Designing a nanobody against a putative gamma-glutamylcyclotransferase

The target, a putative gamma-glutamylcyclotransferase from Streptomyces: MEFTVPDAFPPDNSTGPQQIAQGRLAEGPRSLFVYGTLQFESVLIGLLGRLPHLTATSAPGWRAAPLEGRVYPGLVLAPGVTANGYVLTDLTAREWLVIDAFEDDEYDLGRIILASGEESWSYLWRGEELRGDDTWNAETFRQEHLGVYAARCARLGPLLAQDARV

The starting nanobody, numbered sequentially along its chain: QVQLQESGGGLVQPGGSLRLSCAASGSIFSSSTMGWYRQPPGKQREWVATITKRGSINYADSVKGRFAISRDNAKNTVYLQMNDLKPEDTAVYYCNALNFSFDSWGQGTQVTVSS

The two are predicted to dock like this:
Amino acid sequence: MEFTVPDAFPPDNSTGPQQIAQGRLAEGPRSLFVYGTLQFESVLIGLLGRLPHLTATSAPGWRAAPLEGRVYPGLVLAPGVTANGYVLTDLTAREWLVIDAFEDDEYDLGRIILASGEESWSYLWRGEELRGDDTWNAETFRQEHLGVYAARCARLGPLLAQDARV
Amino acid sequence: QVQLQESGGGLVQPGGSLRLSCAASGSIFSSSTMGWYRQPPGKQREWVATITKRGSINYADSVKGRFAISRDNAKNTVYLQMNDLKPEDTAVYYCNALNFSFDSWGQGTQVTVSS
């Protein structure tokens, strides 16, 4: 179904997340480990209006878990398991606010240790809606859900950016 | 999923006013971007207005200054106040609730502006 929608992202004059004075982002996260829908380029382009630099990496001791009733995953502690994904290091303050609004309060923002030994931040699942001990299937999401999901992100991204207050 | 029910449509003369309401059921109205769309006779559905969960508002150029969108999160309801109505505003008006988890539409309410 086609629509005319609000067109453009507002200009982004922000720099790093250190410009954010309040909320959980005021801790000044410098990098974000993504393991679910944010690892797809079309989702990031939709939300941010650009593709940030992604570096492939992993998070030992974590699992990208499927969530009951959702097409997207959550990151949970899983000793002996490793979650694959990417780290983003060049997000602006505005872009952090957009992503944080996108993740909303279903996730906690927390620190993890990557396979490199480096500390990063990630959106962690602490809710109850896990679907067993399985790992979320990114290829199934890509084939069955990504197109519609990315289209929603492209509609939402400019609106979330308008809400963002650095 | 969210279910949406529009009301407030009807027949009005040019220059008149109507207020549309859209009541949502379900748990996540307050975290959604709410919108109004319309489908004029024989045309594709077109965007009219959106209001984000934090209250940022955007309008299509054709309705700016005449229409006002608002939301009441306590009542899970979004409104569209339509003033100075013109024959070209004749359409079925649809409510939309959007986030990355869902994209839900109401059944629509007919607005007819006829001299």

All structures and binding effects described here are computed, and none is measured.

What happens when the nanobody takes S101Y and F102L in CDR3? Both original residues graze target R152, and S101 also grazes target Y72. Predicted binding is weaker than for the starting design, which remains the baseline. The model cannot place the variant reliably, so no contacts explain the loss.

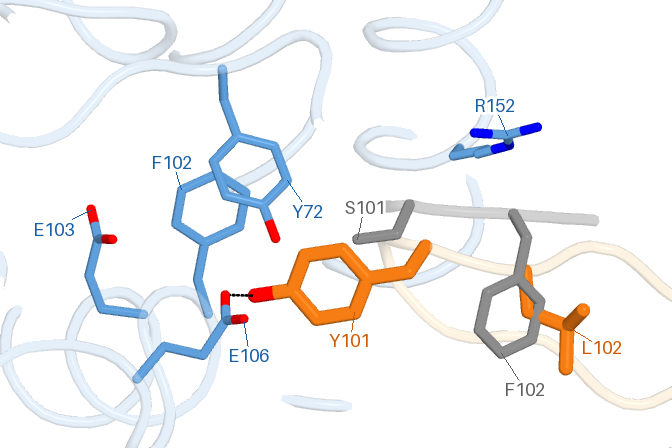
S101Y and F102L are shown with target Y72, F102, E103, E106 and R152, with old side chains gray, new ones orange and target residues blue. These views use one predicted model apiece and draw its polar contacts as dashes; a bond that most other predictions lack is treated as absent in the text.

How do T52V, L98M and S101I fare? In CDR2, T52 rests against target L159 and hydrogen-bonds to target D163. In CDR3, L98 lies against helical target residues R152, R155 and L156, while S101 is peripheral. The calculation disfavors the set and leaves its placement uncertain. Valine lacks threonine's hydroxyl, which may cost the bond to D163.

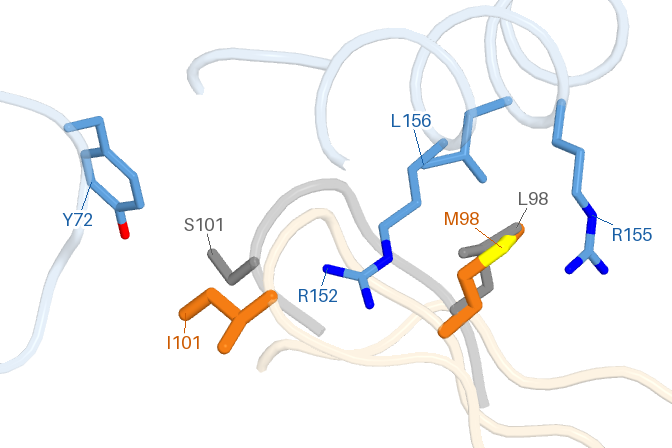
L98M and S101I are shown with target Y72, R152, R155 and L156.

What about R54H, F100M and S101F? R54 in CDR2 leans on target D163, S101 makes little contact, and F100 in CDR3 sits among target Y72, F102, Y149 and L156. The trio is predicted to be harmless but no improvement, so the baseline stays. H54 hydrogen-bonds to target D104, and M100 keeps most of phenylalanine's neighbors, suggesting that this site does not require a ring.

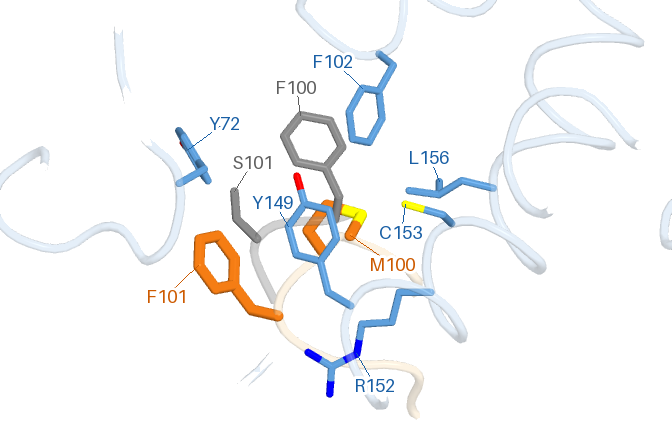
F100M and S101F are shown with target Y72, F102, Y149, R152, C153 and L156.

What do R54K and D103Y do? R54 touches target D163, and D103 in CDR3 forms a salt bridge with target R155. Predicted affinity falls sharply, and no dependable complex emerges. Lysine preserves the charge at 54, whereas tyrosine removes it at 103, making the salt bridge the likelier casualty.

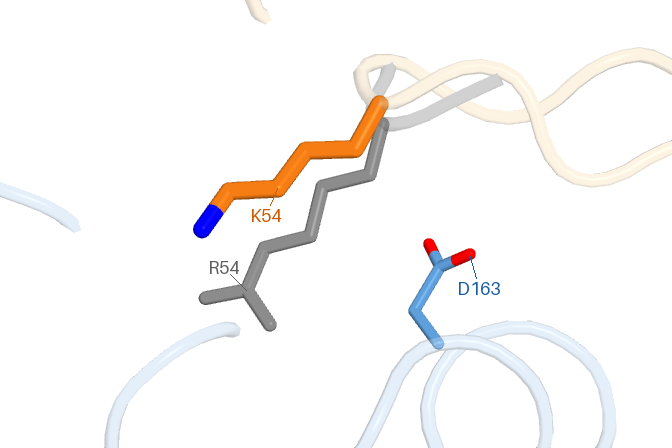
R54K is shown with target D163, with the variant laid onto the earlier design's pose.

How does the design respond to N96R and D103Q? Both original CDR3 residues engage target R155, through a hydrogen bond and a salt bridge respectively. By the model, the variant is much less likely to bind, and its position is unresolved. Adding a positive charge and removing a negative one beside an arginine plausibly spoils the electrostatic match.

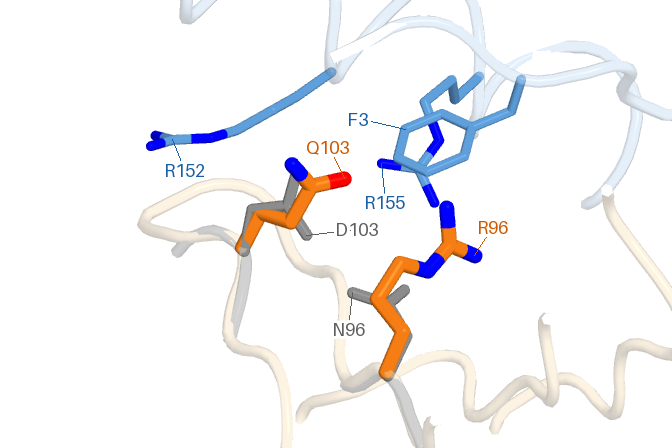
N96R and D103Q are shown with target F3, R152 and R155, with the variant laid onto the earlier design's pose.

What comes of N99D and F100R in CDR3? N99 brushes target R152 and L156, while F100 occupies the largely aromatic site beside them. Predicted binding is stronger, and this becomes the baseline. R100 keeps contact with target Y72, F102 and Y149 and adds salt bridges to target E103 and E106. Arginine probably suits aromatic walls with an acidic rim. D99 remains peripheral, though its contribution cannot be separated.

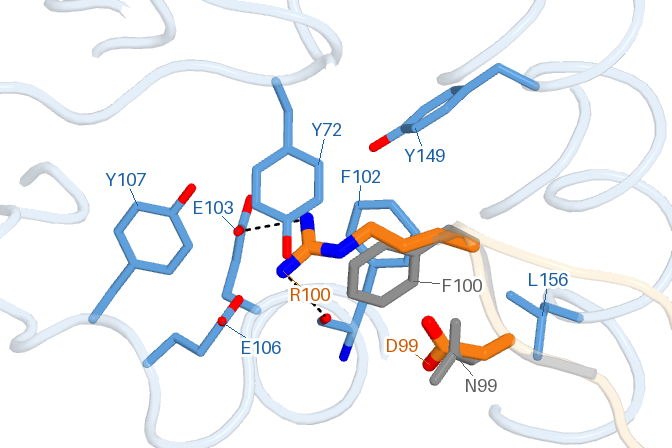
N99D and F100R are shown with target Y72, F102, E103, E106, Y107, Y149 and L156.

What follows from N96Q and L98Q? N96 hydrogen-bonds to target R155, and L98 covers the target helix around L156. The pair is predicted to be very harmful, with no trustworthy binding geometry. Glutamine may be too long to preserve the bond at 96 and too polar for the surface facing 98.

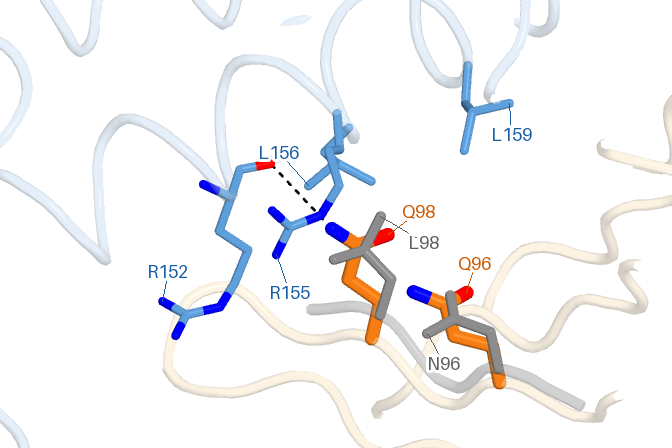
N96Q and L98Q are shown with target R152, R155, L156 and L159.

Do S30R and T33A in CDR1 make a difference? S30 has no consistent partner, and T33 skims target L156 and L159. Predicted affinity rises, and both substitutions are carried forward. R30 has no consistent partner either, and A33 only skims L159. The nanobody's D103 gains contact with target R152, but the contacts offer no clear explanation.

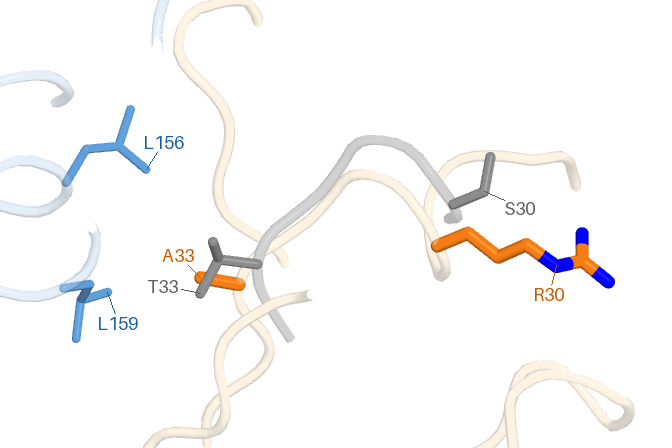
S30R and T33A are shown with target L156 and L159.

How do T52N and N58F in CDR2 compare? T52 contacts target L159 and hydrogen-bonds to target D163, while N58 hydrogen-bonds to target Q162. The variant is less likely to bind, by the model. N52 bonds to the backbone of L159 instead, and F58 simply rests against Q162. Losing both original hydrogen bonds probably outweighs these replacements.

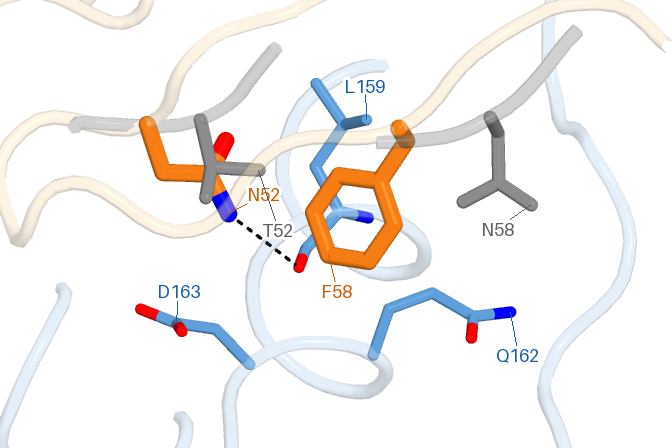
T52N and N58F are shown with target L159, Q162 and D163.

What is the effect of A33T, N58R and L98E? A33 lightly touches target L159, N58 bonds to target Q162, and L98 meets target R152, R155 and L156. The calculation strongly disfavors the combination and settles on no reliable arrangement. Despite the nearby arginines, glutamate at 98 may be costly to bury against L156, though the other substitutions could share responsibility.

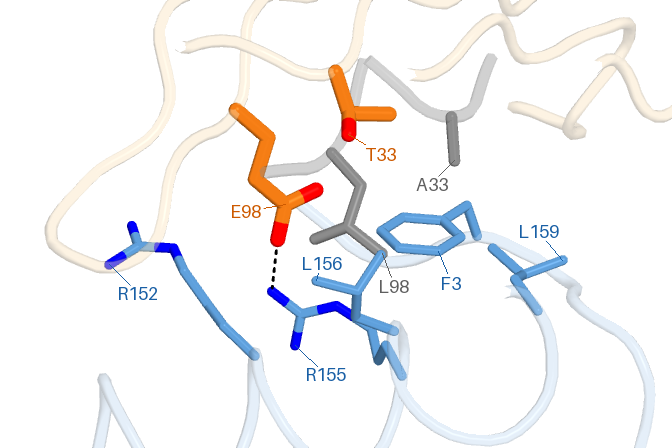
A33T and L98E are shown with target F3, R152, R155, L156 and L159.

Where do T50L and L98H lead? T50 in CDR2 sits against target L159, and L98 against the same helix. Predicted binding is much weaker. The nanobody shifts, with L50 spreading over target R155, L156 and L159 and H98 moving to target F102 and L156. Framework contacts with target F3 and V5 disappear, suggesting that the larger leucine or more polar histidine disturbs the overall fit.

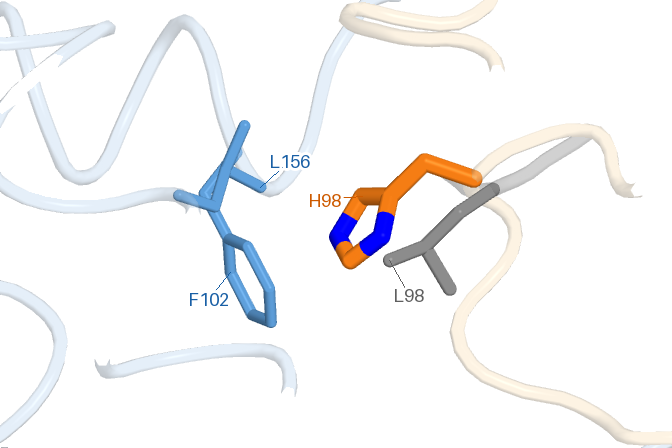
L98H is shown with target F102 and L156, with the old binder laid onto the new pose.

What if the substitutions are L98Y and D103I? Both original residues contact target R152 and R155, D103 supplying the salt bridge to R155, and L98 also meets target L156. Predicted affinity falls steeply. In a displaced pose, I103 lies along the helix and Y98 hydrogen-bonds to target D163. Losing the salt bridge may let the nanobody slide, and tyrosine's hydroxyl may encourage the move.

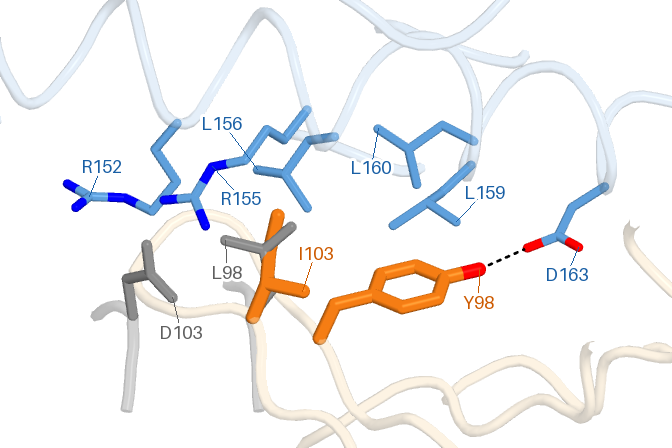
L98Y and D103I are shown with target R152, R155, L156, L159, L160 and D163.

How do F29S, K53Y and L98F perform? F29 in CDR1 has no lasting contact, K53 in CDR2 forms a salt bridge with target D104, and L98 lies on the helix. The calculation favors this set, making it the baseline. F98 rests on target R155 and L156. Y53 has no steady partner, but the nanobody's R30 now engages D104, which S29 also brushes. A nonpolar ring at 98 and this exchange of partners may both help, although neither is tested alone.

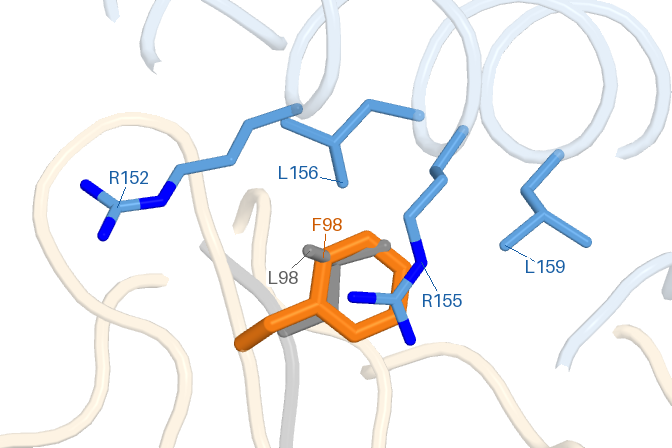
L98F is shown with target R152, R155, L156 and L159.

What results from S31Y and S56F? S31 in CDR1 grazes target A101, F102, L156 and L160, while S56 in CDR2 touches target Q162 and hydrogen-bonds to target D163. By the model, binding becomes far less likely. Y31 presses against target A101, D104 and L160, and F56 keeps its neighbors but loses the hydrogen bond. That loss, or crowding by the rings, could be responsible.

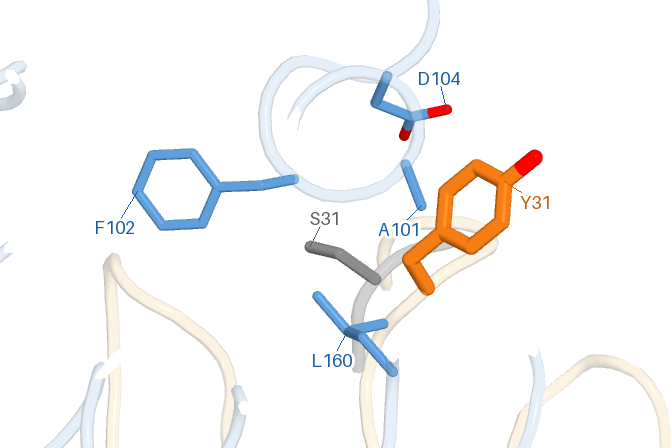
S31Y is shown with target A101, F102, D104 and L160.

What do R54Y, N96F and S101Y bring? R54 touches target D163, N96 bonds to target R155, and the backbone of S101 bonds to target R152. Together they are predicted to be very harmful. The nanobody moves, Y54 reaches target Q19 and I20, and Y101 bonds to target Y72 and E106. However, F96 has no stable partner and R100 loses its salt bridge to target E103, losses that probably outweigh the gains.

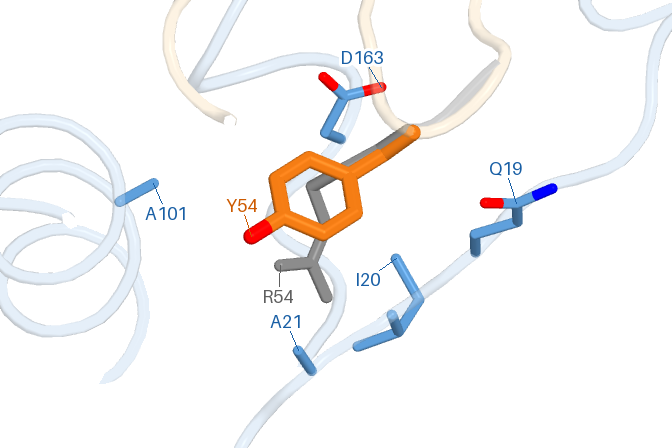
R54Y is shown with target Q19, I20, A21, A101 and D163, with the old binder laid onto the new pose.

How does the baseline take N58D and F98L? N58 touches target P6 and bonds to target Q162, while F98 covers target R155 and L156. Predicted binding is weaker, so neither is kept. L98 regains target R152, but D58 only grazes Q162. The missing hydrogen bond or the missing ring could account for the decline.

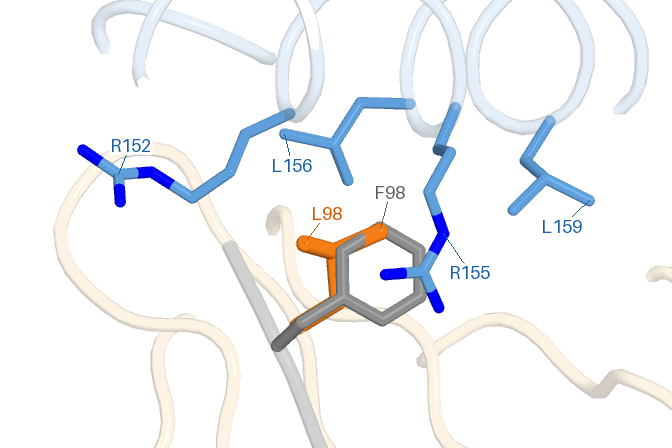
F98L is shown with target R152, R155, L156 and L159.

The best design carries F29S, S30R, T33A, K53Y, L98F, N99D and F100R. Its interface is modelled with confidence, and its predicted binding is much stronger than that of the starting nanobody.

Its sequence is: QVQLQESGGGLVQPGGSLRLSCAASGSISRSSAMGWYRQPPGKQREWVATITYRGSINYADSVKGRFAISRDNAKNTVYLQMNDLKPEDTAVYYCNAFDRSFDSWGQGTQVTVSS

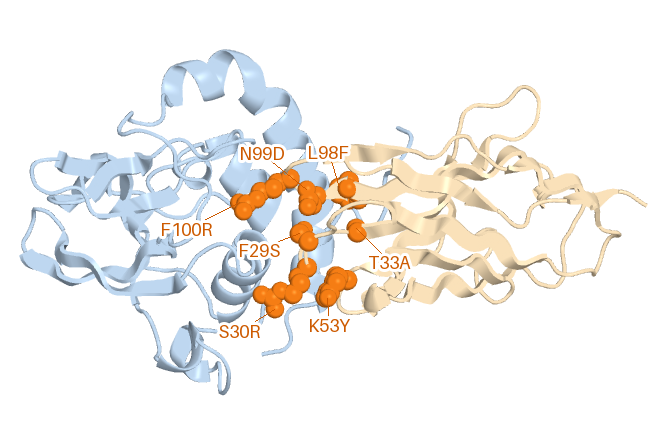
The whole final complex is shown with the target pale blue, the nanobody pale orange and side chains that differ from the start as orange spheres.

The predictions favor a binder that covers the target's helix from R152 to D163 while keeping specific polar partners. In CDR3, they favor asparagine at 96 and aspartate at 103 for target R155, phenylalanine at 98 against target L156, and arginine at 100 for the target's aromatic site edged by E103 and E106. In CDR2, they favor threonine at 50 against target L159, small hydroxyl side chains at 52 and 56 for target D163, and asparagine at 58 for target Q162. The nanobody's R30 pairs with target D104, while framework Y37, R45 and W47 hold the target's N-terminal loop.

The calculations argue against removing the partners of target R155, placing polar groups at nanobody position 98, or trading CDR2 hydrogen bonds for bulk. Because every trial combines substitutions, these preferences for individual positions remain inferences.